Client: The target is a DUF4102 domain-containing protein from Xanthomonas: MLTDAKLRALKPKVAAFRVAGSNGLCIEVRPTASEAWRYRYRYAGKPSIVAIGEYPAMSLMPARAERVLTSRPKR

The starting minibinder is: SIETRRETVMSKKGRTYTFTVEIEVDSKGEVVLAVIPESEPGYVVEYLYPTREEARRQALSAIEEQADELD

The two are predicted to dock like this:
């Protein structure tokens, strides 16, 4: 589960990476140390990603709220 | 085309962890290496690489790093 403590502990790596929770909300950390909120989902059987916002300007709770809006509609 | 396997590794503190490792090309053509701990499957770290070969090459290091993080 993503938490504020985990977010503060993130460090950039040589490769871009994402830390994802169970609901598709993830934080993408780039080698430049920038951190961006993404929503991860499957479309046509493939992993897909869509942008939500930037961290720390958008903190964890607003990112969770945006994820809900971004995940709609689904059947 | 998803490559999936299970890997068991030992952390620096000597504890063993088992991961499901998935390599898959996403809808944008990027290669995603997903490292999924069996002990906490809702916590996934995904690494991004330009090719499947690079993802395969980096998989062990990524798994070991996540084992140390869980430790």

Consultant: Every structure and every effect on binding here is a computed prediction, not a measurement.

Client: Does Lys28→Ile + Val45→Leu + Glu46→Arg in the binder compromise recognition of the target?

Consultant: Yes, predicted recognition is severely compromised, so the starting design remains the parent for further changes. Its Glu46 pairs backbones with target Arg18 and forms salt bridges with target Arg18 and Arg40. The variant has no reliable placement. Arginine facing arginines suggests repulsion, though the other changes may contribute.

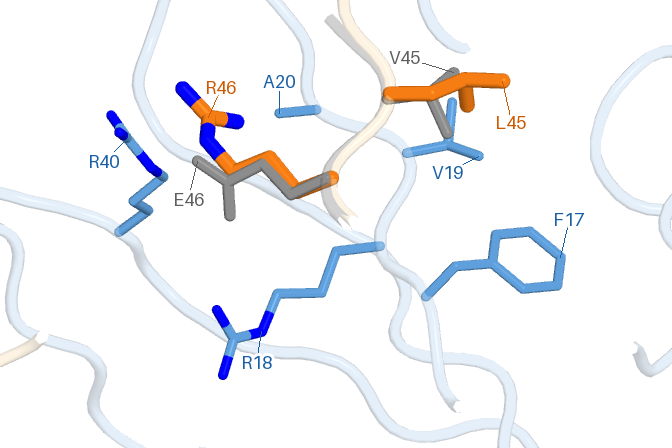
Glu46→Arg and Val45→Leu on the parent's pose near target Phe17, Arg18 and Arg40, with old side chains gray, new ones orange and target residues blue. Only one of the repeated predictions is pictured each time, with dashes for its possible hydrogen bonds; the description keeps to bonds found in a majority of the models.

Client: Is binding preserved in the Ser27→Asp + Leu48→Val variant?

Consultant: Yes, predicted binding is essentially preserved, and the parent stays. In a binder loop, Asp27 keeps serine's hydrogen bonds to target Pro47 and Ser48 and fits closer against the latter. Val48 gives up leucine's backbone bond to target Ala16, so a gain and a loss may cancel.

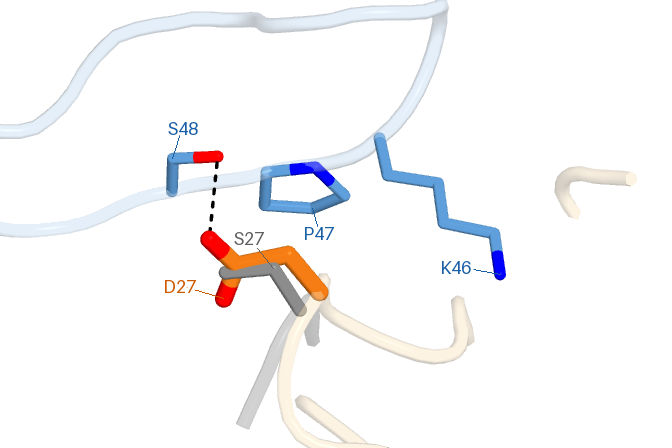
Ser27→Asp beside target Lys46, Pro47 and Ser48.

Client: Is binding lost with Lys28→Trp + Gly42→Met + Leu48→Asn?

Consultant: No, it's predicted to be about the same, and nothing is adopted. Trp28, like lysine, only grazes target Ile49. Met42 trades a backbone bond with target Ser22 for packing, while Asn48 replaces leucine's contacts to target Ala16 and Arg18 with a hydrogen bond to that arginine.

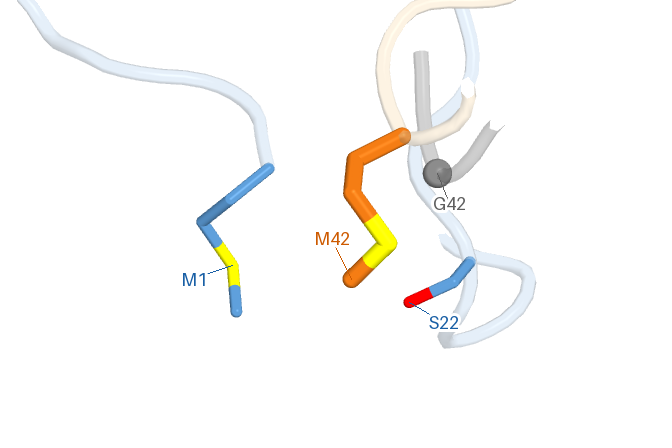
Gly42→Met near target Met1 and Ser22.

Client: Is Glu46→Lys a neutral change as far as binding goes?

Consultant: No, it's predicted to be highly detrimental and is dropped. No dependable complex emerges once a positive side chain replaces the acid bridging target Arg18 and Arg40. This change comes alone, so position 46 clearly matters, most likely through charge.

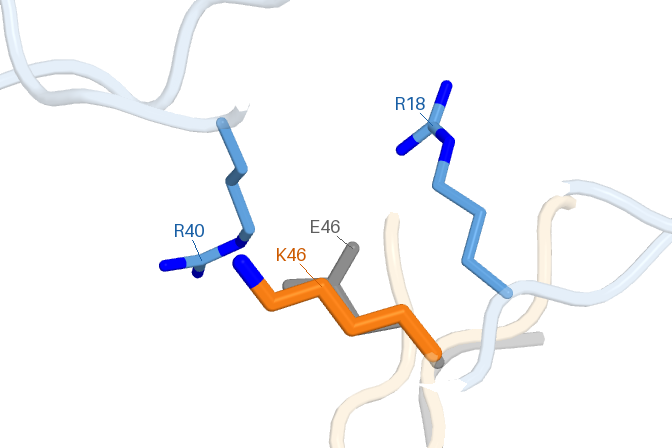
Glu46→Lys on the parent's pose, with target Arg18 and Arg40.

Client: Does Ser27→Asp + Gly42→Asp compromise recognition?

Consultant: No, predicted recognition improves, and this becomes the parent. Asp27 again adds packing against target Ser48. Asp42 loses glycine's backbone bond to target Ser22, while binder Val45 settles against target Phe17. Extra negative charge may suit this basic surface, but neither change can take sole credit.

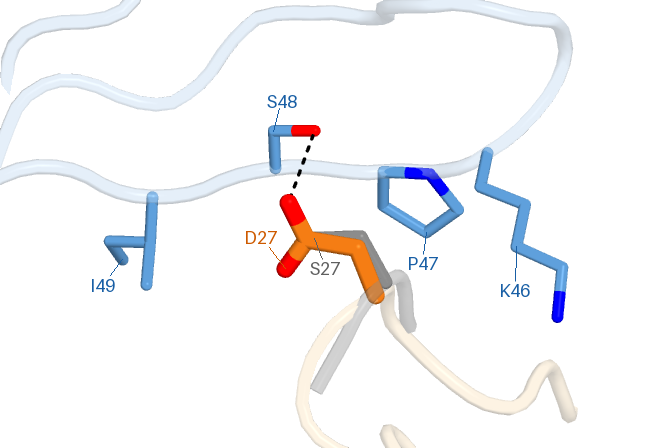
Ser27→Asp with target Pro47, Ser48 and Ile49.

Client: Is binding preserved in the Val32→Ile variant?

Consultant: Preserved and improved, by prediction, so Ile32 is kept. Valine, on the binder's third strand, only brushes target Arg18. Isoleucine is a carbon larger and reaches target Pro47, plausibly burying more of a ring that binder Glu24 and Asp26 already touch.

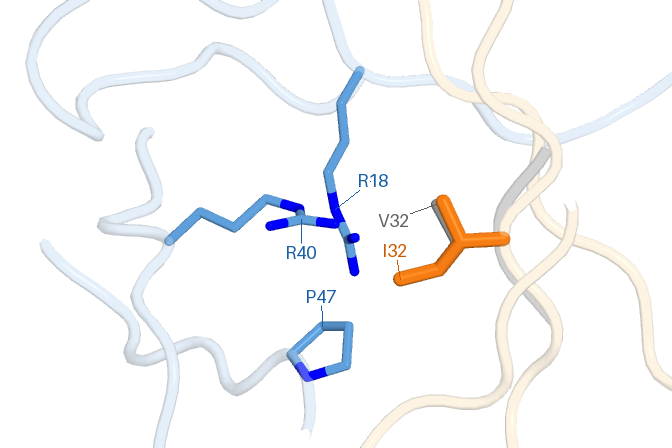
Val32→Ile among target Arg18, Arg40 and Pro47.

Client: Is binding lost with Glu24→Leu + Glu46→Gln + Tyr47→Asp?

Consultant: Yes, predicted binding declines sharply, and the parent stands. The variant finds no convincing position. It removes the acids that pair with target Arg42, Arg18 and Arg40, plus the ring lying against target Lys13 and Phe17. Any of these losses could matter.

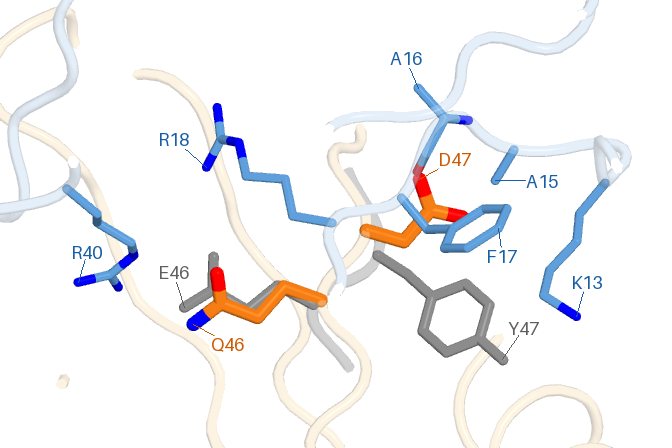
Glu46→Gln and Tyr47→Asp on the parent's pose, near target Lys13, Phe17, Arg18 and Arg40.

Client: Is Val25→Asn + Ile32→Tyr + Glu46→Gln neutral for binding?

Consultant: No, it's computed to be very damaging and is discarded, with no trustworthy pose to inspect. Glutamine cannot reproduce the salt bridges of Glu46, and tyrosine may crowd target Pro47 where isoleucine fits. Binder Val25 has little target contact, though asparagine could unsettle its strand.

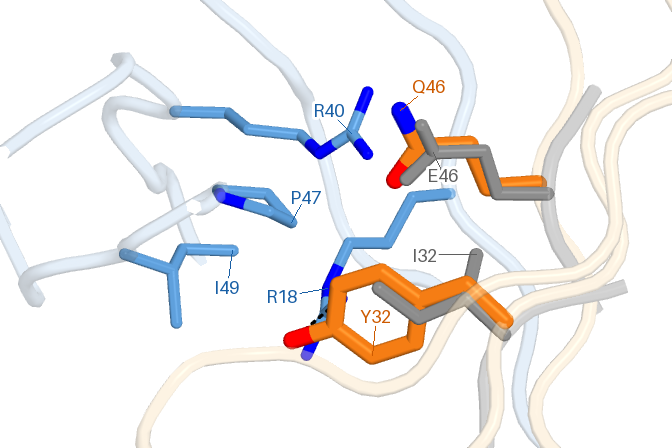
Glu46→Gln and Ile32→Tyr with target Arg18, Arg40 and Pro47.

Client: Does Asp26→Ala + Asp27→Pro compromise recognition?

Consultant: Yes, modelled recognition is badly compromised, so both aspartates stay. Ala26 scarcely reaches target Pro47. Pro27 rests against target Lys46 and Pro47 but loses the hydrogen bonds to Pro47 and Ser48. Proline has neither a backbone NH nor a polar side chain, which probably explains that loss.

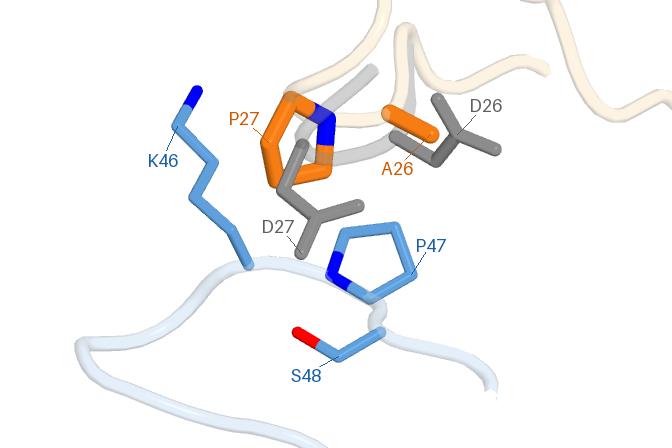
Asp26→Ala and Asp27→Pro beside target Lys46, Pro47 and Ser48.

Client: Is binding preserved in the Arg6→Lys + Ile23→Met + Ser61→Asp variant?

Consultant: It's predicted to improve, and all three changes carry forward. These positions, in the binder's first two strands and its helix, make no lasting target contact before or after, so the contacts don't explain the gain.

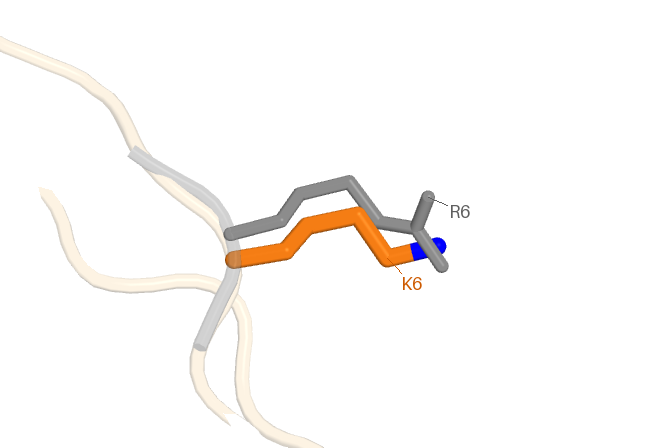
Arg6→Lys, with no target residue close enough to draw.

Client: Is binding lost with Val44→Tyr + Ala62→Pro?

Consultant: Yes, predicted binding declines, and the parent is unchanged. Tyr44 keeps the backbone bond to target Ala20 and adds packing there and on Gly21, but binder Tyr47 and Tyr49 lose their packing against target Lys13 and Ala15. Pro62 sits in the binder's helix, off the interface, and may distort the fold.

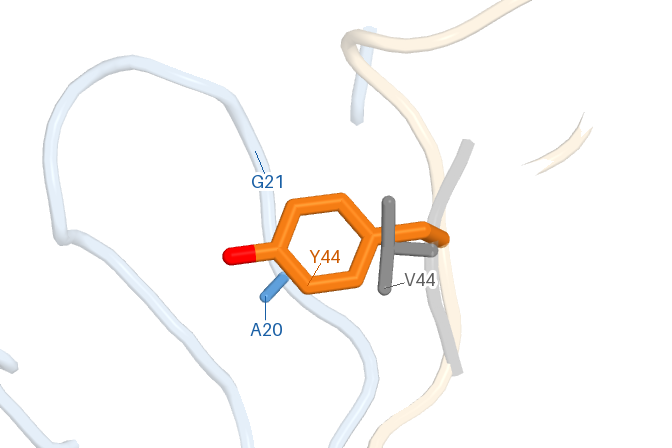
Val44→Tyr beside target Ala20 and Gly21.

Client: Is Glu24→Trp + Asp27→Ser + Tyr43→Lys neutral for binding?

Consultant: No, it's predicted to be strongly detrimental and is set aside. Trp24 still touches target Pro47 but forfeits the salt bridge to target Arg42. Ser27 disengages, and Lys43 loses tyrosine's contacts with target Lys6 and Val19. Since Ser27 hydrogen-bonds in the starting design, its detachment probably reflects the accompanying changes.

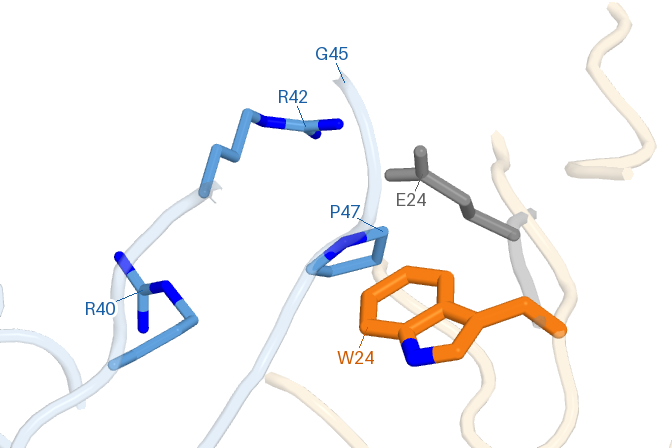
Glu24→Trp near target Arg40, Arg42 and Pro47.

Client: Does Val44→Tyr + Gln58→Met compromise recognition?

Consultant: No, computed recognition improves, making this the parent. Tyr44 again adds packing against target Ala20, and binder Tyr43 gains contact with target Met1 and Leu2. Met58, in the helix, has no steady target contact but could help indirectly. This suggests proline was the liability in the earlier Tyr44 variant.

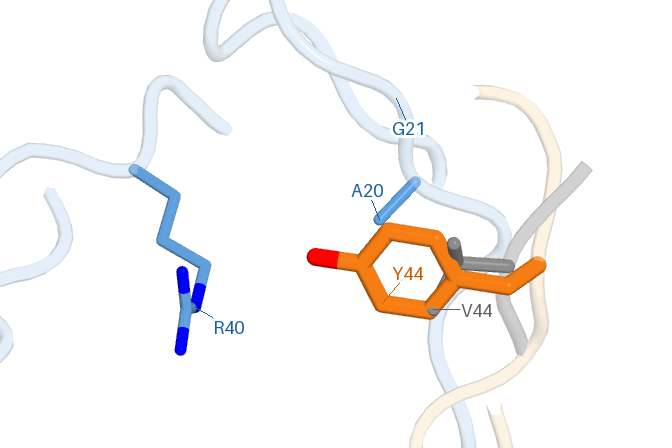
Val44→Tyr with target Ala20, Gly21 and Arg40.

Client: Is binding preserved in the Glu24→Asp + Tyr44→Leu variant?

Consultant: No, predicted binding is reduced, and neither change is kept. Asp24 retains the salt bridge to target Arg42. Leu44 touches target Ala20 but loses the backbone bond, and binder Tyr43 slips off target Leu2 and Val19. That points toward position 44, without clearing the shorter acid.

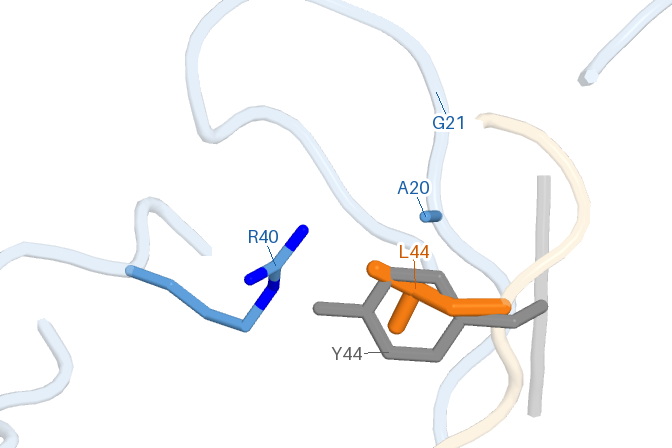
Tyr44→Leu near target Ala20, Gly21 and Arg40.

Client: Is binding lost with Asp27→Ser + Asp42→Gly + Tyr44→Val?

Consultant: Yes, modelled binding declines, so the parent holds. Restoring these starting residues keeps the hydrogen bonds at 27 and 44 but sheds packing against target Ser48, Ala20 and Ser22, which the parent's Asp42 now touches. Binder Tyr43 also loses target Met1, Leu2 and Val19. Packing appears to add something beyond those bonds.

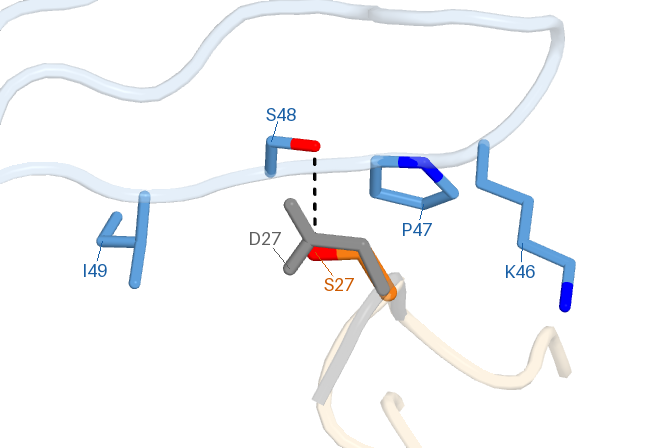
Asp27→Ser beside target Pro47, Ser48 and Ile49.

Client: Is Asp42→Ser + Tyr43→Phe + Val45→Leu neutral for binding?

Consultant: No, it's predicted to be detrimental and isn't adopted. The contacts offer little explanation: Ser42 makes a backbone bond to target Ser22, Phe43 keeps tyrosine's partners, and Leu45 adds target Val19, although binder Glu46 shifts its packing from target Arg18 to Ala20. The missing charge or tyrosine hydroxyl might matter.

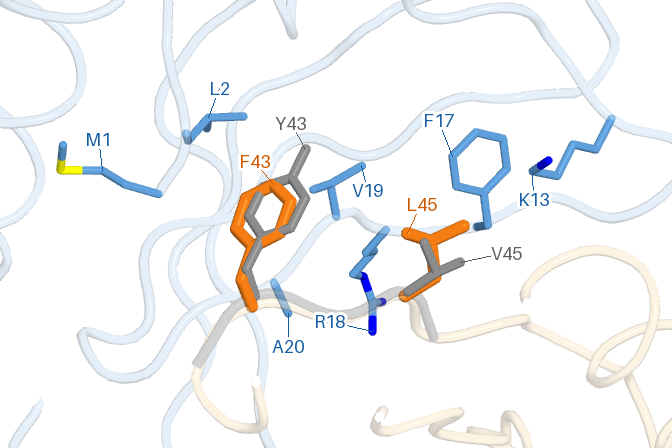
Tyr43→Phe and Val45→Leu with target Met1, Leu2, Phe17 and Val19.

Client: Which design comes out best overall?

Consultant: The one carrying Arg6→Lys + Ile23→Met + Ser27→Asp + Val32→Ile + Gly42→Asp + Val44→Tyr + Gln58→Met + Ser61→Asp. It is predicted to bind far better than the start, with a confidently modelled interface.

Its sequence is: SIETRKETVMSKKGRTYTFTVEMEVDDKGEVILAVIPESEPDYYVEYLYPTREEARRMALDAIEEQADELD

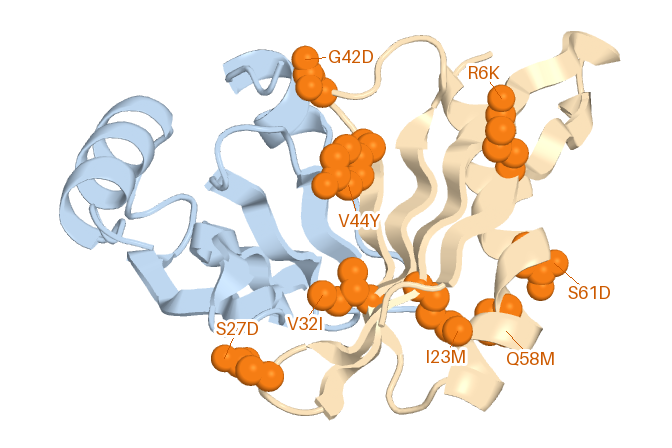
The final complex, with the target pale blue, the binder pale orange and side chains that differ from the start as orange spheres.

Client: What does this target want from a binder?

Consultant: The predictions favor a strand whose positions 44, 46 and 48 pair backbones with target Ala20, Arg18 and Ala16, surrounded by acids. Glu46, facing target Arg18 and Arg40, has the strongest support. Binder Glu24 meets target Arg42, Glu30 meets target Arg18 and Arg30, and Glu65 and Glu69 meet target Lys13.

They also favor close packing on either side: Ile32 and a hydrogen-bonding Asp27 around target Pro47 and Ser48, and Asp42, Tyr43 and Tyr44 against the target's N-terminus and its stretch from Val19 to Ser22. Of these, only Ile32 is tested alone. Positions 28 and 48 look more tolerant.

Above all, they argue against a positive charge at 46. With less certainty, since those changes come in groups, they disfavor removing the acid at 24 or 46, losing the rings at 43, 44 or 47, and placing proline at 27 or within the helix.